Designing an antibody Fv against a Streptomyces WXG100 protein

The target is a WXG100 family type VII secretion target from an unclassified Streptomyces.

Target sequence: MGAFSKFLGTPEERAEHVADRMDDAVDSLKHGDRPAAEATWRDINYDFDADERAGGRSIFARRHGI

Starting Fv, numbered sequentially along each chain: VH: QVQLVQSGAEVKKPGSSVKVSCKASGYTFTLASINWVRQAPGQGLEWMGRIDPSDGYTDYNGKFKGRVTITADKSTSTAYMELSSLRSEDTAVYYCARGPMRDEPQAYWGQGTLVTVSS VL: DIVMTQTPLSLPVTPGEPASISCRSSKSLDDVFGVADIYWYLQKPGQSPQLLIYQISNRASGVPDRFSGSGSGTDFTLKISRVEAEDVGVYYCAQRSFISATFGGGTKVEIK

All structures and outcomes here are model predictions, untested by experiment.

Is heavy-chain A32N with light-chain D37W predicted to bind more poorly than the starting design? Ala32 only grazes target His64 and Gly65, as Asp37 does target Arg57. No, predicted binding is comparable, so the start remains the baseline. Trp37 packs against target Ala61 and Ile66, while Asn32 stays marginal. Light-chain Tyr54 loses its hydrogen bond to target Arg62, which may offset the new packing.

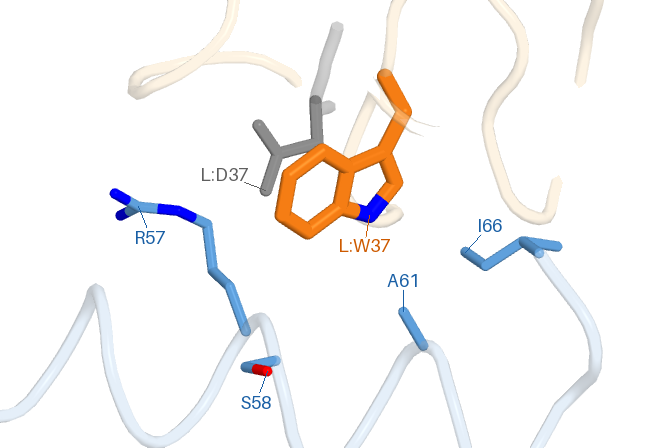
Light-chain D37W, with the old side chain gray, the new one orange, and target Arg57, Ser58, Ala61 and Ile66 blue. The close-ups each come from a single predicted structure, whose polar contacts are dashed; the text goes by what most predictions agree on, which may be fewer bonds.

Should heavy-chain A32L with light-chain D30F be a priority to make? Ala32 has little contact, while Asp30 forms a salt bridge with target Arg53. No, predicted binding falls. No reliable complex emerges, but phenylalanine cannot pair with arginine's charge as aspartate does, a plausible cost.

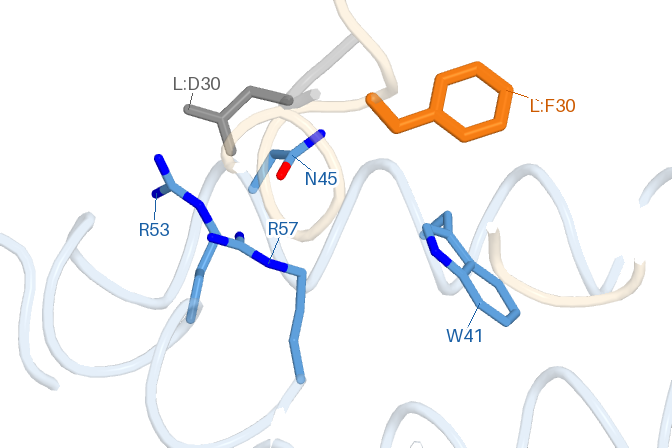
Light-chain D30F, overlaid on the earlier pose, with target Trp41, Asn45, Arg53 and Arg57.

What is the net effect of light-chain D30E/V35S/Q55N? Asp30 pairs with target Arg53, Val35 packs against target Met22, Trp41, Arg57 and Phe60, and Gln55 hydrogen-bonds to target Ser58. The prediction is a net gain in binding, and this becomes the baseline.

Glu30 reaches both target Arg53 and Arg57, probably through its extra length, and adds a backbone hydrogen bond to target Asn45. Ser35 still touches target Trp41 and Arg57. Target Arg62 trades its bond with light-chain Tyr54 for bonds with light-chain Asn55 and Tyr39 and the backbone of heavy-chain Pro100. This richer polar network may explain the gain, though no single mutation can be credited.

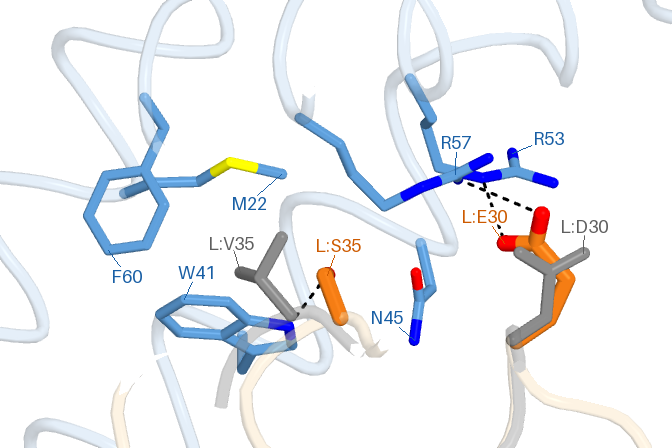
Light-chain D30E/V35S with target Met22, Trp41, Asn45, Arg53, Arg57 and Phe60.

Is light-chain F98W/I99L expected to be a stronger binder than the baseline, or a weaker one? Phe98 lies against target Val26, Phe60, His64 and Ile66, and Ile99 brushes target Leu29 and Arg34. It is predicted to be far weaker. There is no dependable structure to explain why, and the result does not tell us how either mutation would behave alone.

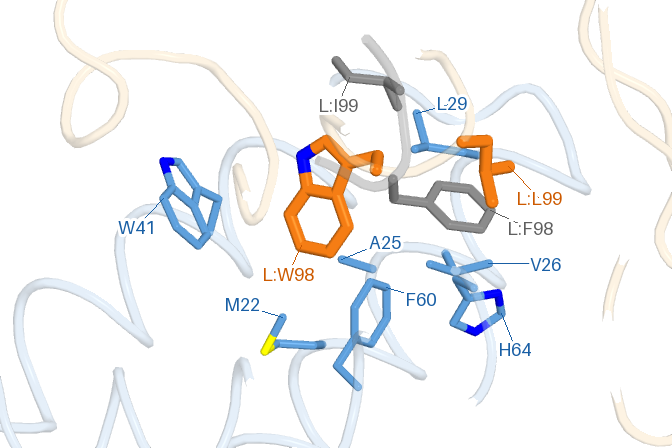
Light-chain F98W/I99L with target Met22, Ala25, Val26, Leu29, Trp41, Phe60 and His64.

Where does light-chain F33L/R96Y belong in predicted binding: stronger, weaker or unchanged? Phe33 contacts target Leu29, Arg34, Ala37, Glu38 and Trp41, and Arg96 rests on target Ile66. Much weaker, by prediction. The binding mode is uncertain, but leucine may cover too little of the ring's broad patch, and tyrosine removes a positive charge near the target's C-terminus.

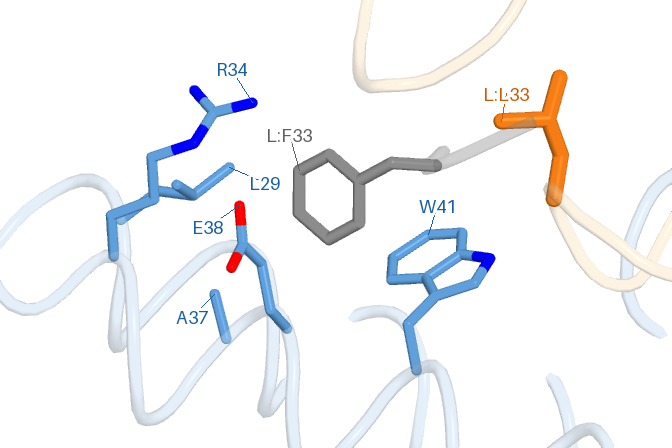
Light-chain F33L, overlaid on the earlier pose, with target Leu29, Arg34, Ala37, Glu38 and Trp41.

Briefly, what does light-chain E30L/F33R do to modelled binding? Glu30 pairs with target Arg53 and Arg57, and Phe33 covers the patch around target Leu29 and Trp41. It greatly impairs predicted binding. The variant cannot be placed with confidence. Removing an acid and adding a base probably suits this arginine-rich surface poorly, as does giving up the aromatic ring.

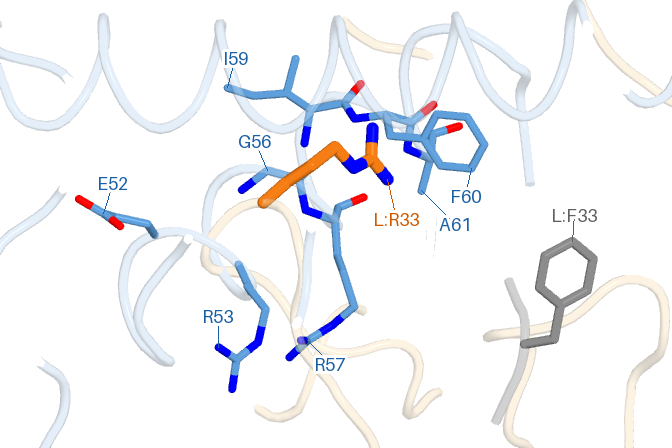
Light-chain F33R, overlaid on the earlier pose, with target Glu52, Arg53, Gly56, Arg57, Ile59, Phe60 and Ala61.

Is it true that heavy-chain G99E/P100V with light-chain E30D is expected to bind more poorly than the baseline? Gly99 bonds backbone to backbone with target Gly65, Pro100 holds target Arg62, and Glu30 bridges target Arg53 and Arg57. Yes, computed binding is far poorer, with no trustworthy pose. Since the starting design accommodates Asp30, suspicion leans toward the heavy-chain pair, where glycine and proline may set the shape of CDR-H3.

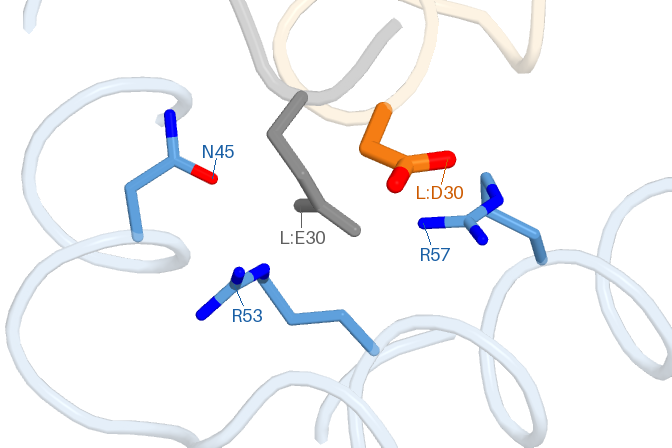
Light-chain E30D with target Asn45, Arg53 and Arg57.

Does light-chain G34Y/S35M deserve priority? Gly34 hardly reaches target Trp41, while Ser35 sits against target Trp41 and Arg57. No, binding is expected to fall. Tyr34 meets target Leu29 and Trp41, and Met35 spreads across target Met22, Trp41, Ile44, Arg53 and Arg57. However, light-chain Phe33 loses target Leu29 and light-chain Phe98 loses target His64, so the added bulk seems to displace existing packing.

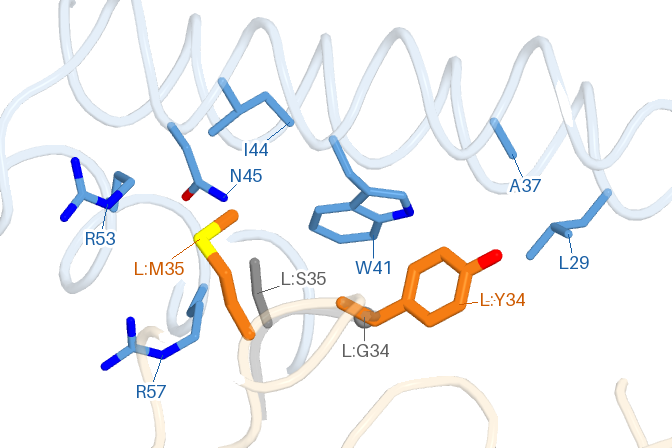
Light-chain G34Y/S35M with target Leu29, Ala37, Trp41, Ile44, Asn45, Arg53 and Arg57.

On balance, what does light-chain G34L/I99L change? Gly34 skims target Trp41, and Ile99 skims target Leu29 and Arg34. It gives a large gain in predicted binding and becomes the baseline.

Leu34 nestles against target Met22, Ala25 and Trp41, while Leu99 remains peripheral. Light-chain Ala36 gains target Phe60, light-chain Asp37 moves its salt bridge from target Arg57 to Arg62, and light-chain Asn55 moves its hydrogen bond from target Arg62 to Ser58. Burying nonpolar surface that glycine leaves uncovered is a likely benefit, although neither mutation is tested alone.

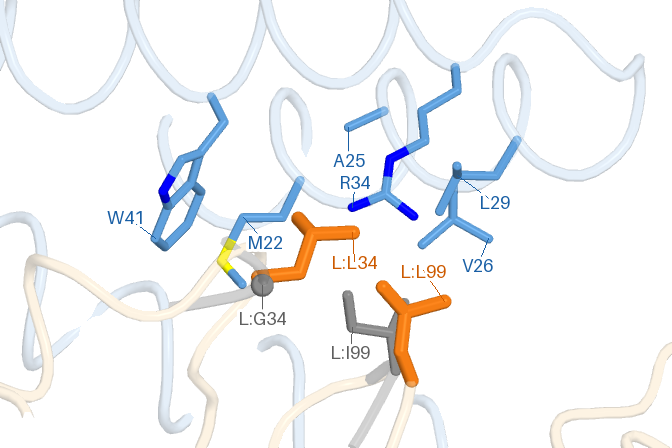
Light-chain G34L/I99L with target Met22, Ala25, Val26, Leu29, Arg34 and Trp41.

Which better describes the predicted binding of heavy-chain P100D with light-chain S35I, stronger or weaker? Pro100 packs against target Arg62 and bonds to it through its backbone, while Ser35 now only brushes target Met22, Trp41 and Arg57. Far weaker, in the model, and without a credible pose. Losing proline may loosen CDR-H3, and isoleucine may crowd light-chain Leu34.

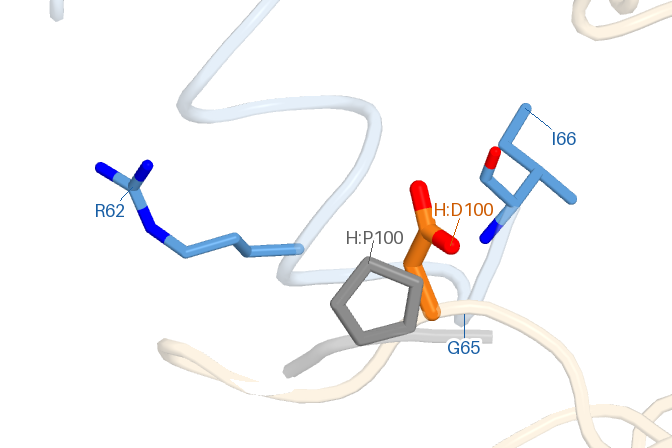
Heavy-chain P100D with target Arg62, Gly65 and Ile66.

By computed binding, which bin takes light-chain L29V/F98W: stronger, weaker or no change? The binder's Leu29 has no steady target contact, and Phe98 touches target Val26, Leu29, Phe60 and His64. Stronger, by prediction, and both mutations join the baseline.

Trp98 packs against target Val26, Phe60, His64 and Ile66, so its larger ring may suit this mostly nonpolar patch, while Val29 still makes no steady contact. Light-chain Trp98 and Leu99 fare badly together in the earlier trial, yet both are present here. The intervening CDR-L1 changes may accommodate them, though the contacts do not show how.

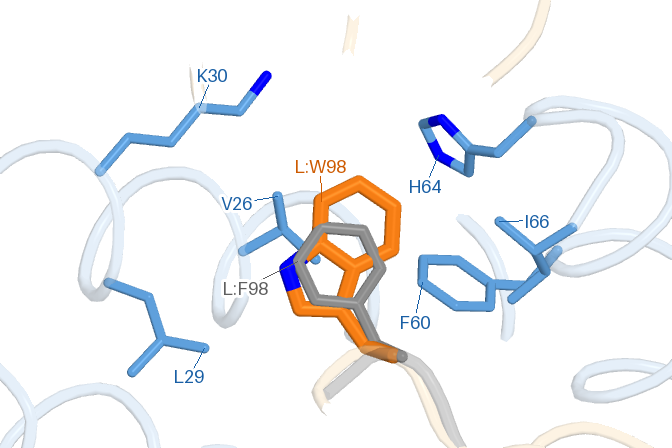
Light-chain F98W with target Val26, Leu29, Lys30, Phe60, His64 and Ile66.

Is heavy-chain G99R with light-chain Y39R predicted to bind more poorly than the baseline? Gly99 bonds to the backbone of target Gly65, and Tyr39 hydrogen-bonds to target Arg62 and Ile66 while packing against the latter. Yes, predicted binding is much poorer. Arg99 touches target Gly65 and Ile66, but Arg39 keeps only the bond to Ile66. Heavy-chain Ser33 and Pro100 lose their backbone bonds to target His64 and Arg62, respectively, suggesting that the long arginines disrupt a close fit around the target's tail.

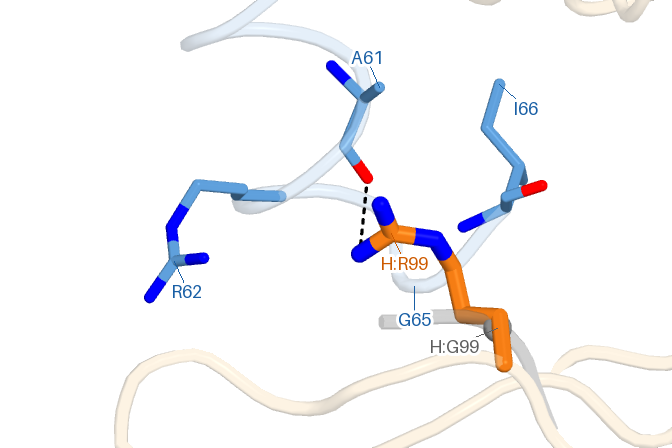
Heavy-chain G99R with target Ala61, Arg62, Gly65 and Ile66.

Is heavy-chain Y57H/P100R worth prioritizing? Tyr57 lies along target Lys30, and Pro100 holds target Arg62. No, modelled binding falls sharply. His57 makes no lasting contact, and Arg100 puts a positive charge beside target Arg62. Light-chain Glu30 and Asp37 also lose their respective salt bridges to target Arg57 and Arg62, so repulsion and lost packing probably both contribute.

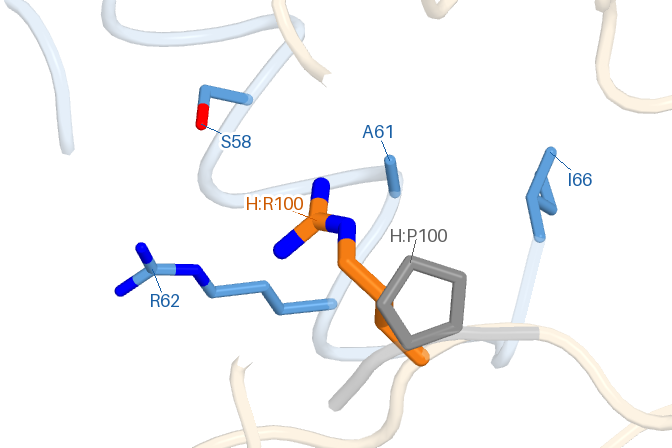
Heavy-chain P100R with target Ser58, Ala61, Arg62 and Ile66.

What is the net effect of heavy-chain G99A with light-chain A36P/S97I? Gly99 bonds to target Gly65, Ala36 rests on target Phe60, and Ser97 grazes target Ile66. A large net loss of binding is predicted. Without a reliable complex the cause is open, though replacing glycine and introducing proline both restrict the shapes a loop can take.

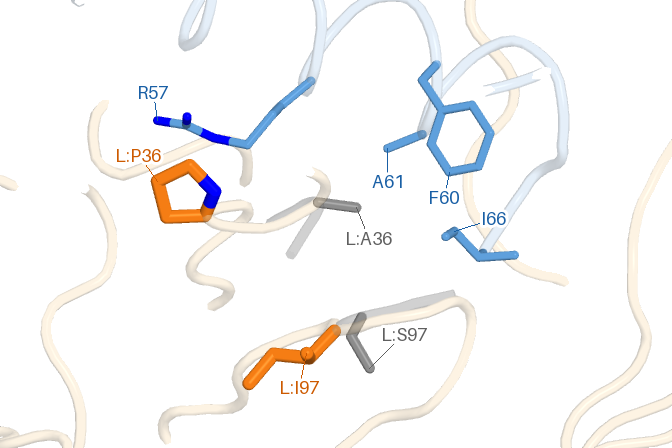
Light-chain A36P/S97I, overlaid on the earlier pose, with target Arg57, Phe60, Ala61 and Ile66.

Is heavy-chain Y57W with light-chain N55Q expected to be a stronger binder or a weaker one? Tyr57 contacts target Lys30, and Asn55 contacts target Ser58. A much weaker one, the model predicts. Trp57 keeps the lysine contact, and Gln55 adds hydrogen bonds to the serine. However, light-chain Glu30, Ala36 and Asp37 lose target Arg57, Phe60 and Arg62, respectively, so the larger side chains may shift CDR-L1 against the target.

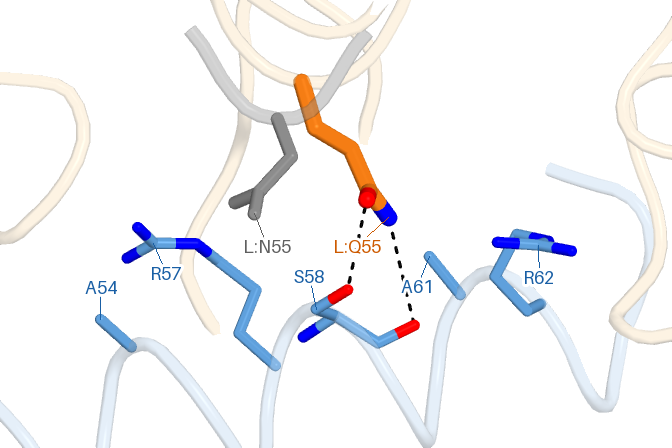
Light-chain N55Q with target Ala54, Arg57, Ser58, Ala61 and Arg62.

The best design carries light-chain L29V/D30E/G34L/V35S/Q55N/F98W/I99L and an unchanged heavy chain. It is predicted to bind far better than the start, with a confidently modelled interface.

Final sequence: VH: QVQLVQSGAEVKKPGSSVKVSCKASGYTFTLASINWVRQAPGQGLEWMGRIDPSDGYTDYNGKFKGRVTITADKSTSTAYMELSSLRSEDTAVYYCARGPMRDEPQAYWGQGTLVTVSS VL: DIVMTQTPLSLPVTPGEPASISCRSSKSVEDVFLSADIYWYLQKPGQSPQLLIYNISNRASGVPDRFSGSGSGTDFTLKISRVEAEDVGVYYCAQRSWLSATFGGGTKVEIK

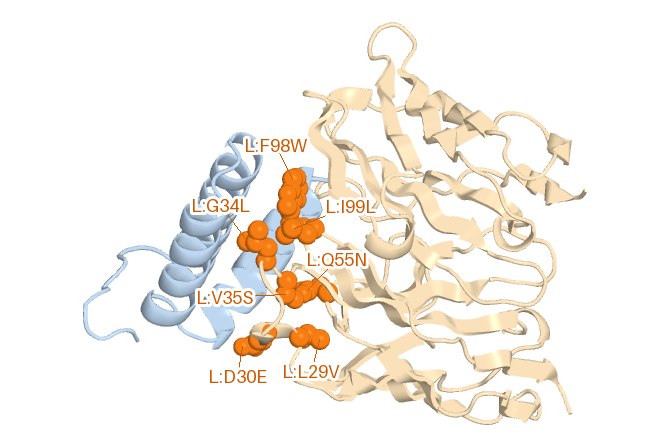
The final complex, with the target pale blue, the binder pale orange and side chains that differ from the start as orange spheres.

The predictions favor nonpolar light-chain packing on the target's helices: Phe33 and Leu34 around target Trp41, Ala36 on target Phe60, and an aromatic ring at position 98 against target Val26, Phe60 and His64. Acids suit the surrounding positive charges, with light-chain Glu30 facing target Arg53 and Arg57, light-chain Asp37 facing target Arg62, and heavy-chain Asp52 and Asp55 facing target Lys30, which heavy-chain Tyr57 also covers. The target's tail, Arg62 to Ile66, is best held by the backbones of heavy-chain Ser33, Gly99 and Pro100, together with light-chain Tyr39 and Arg96.

The predictions also favor compact polar residues at light-chain 35 and 55. They disfavor variants that replace heavy-chain Tyr57, Gly99 or Pro100, remove the light-chain acid at 30 or ring at 33, or bring positive charge near target Arg62. Because every trial combines mutations, these preferences are inferences and may depend on neighboring residues.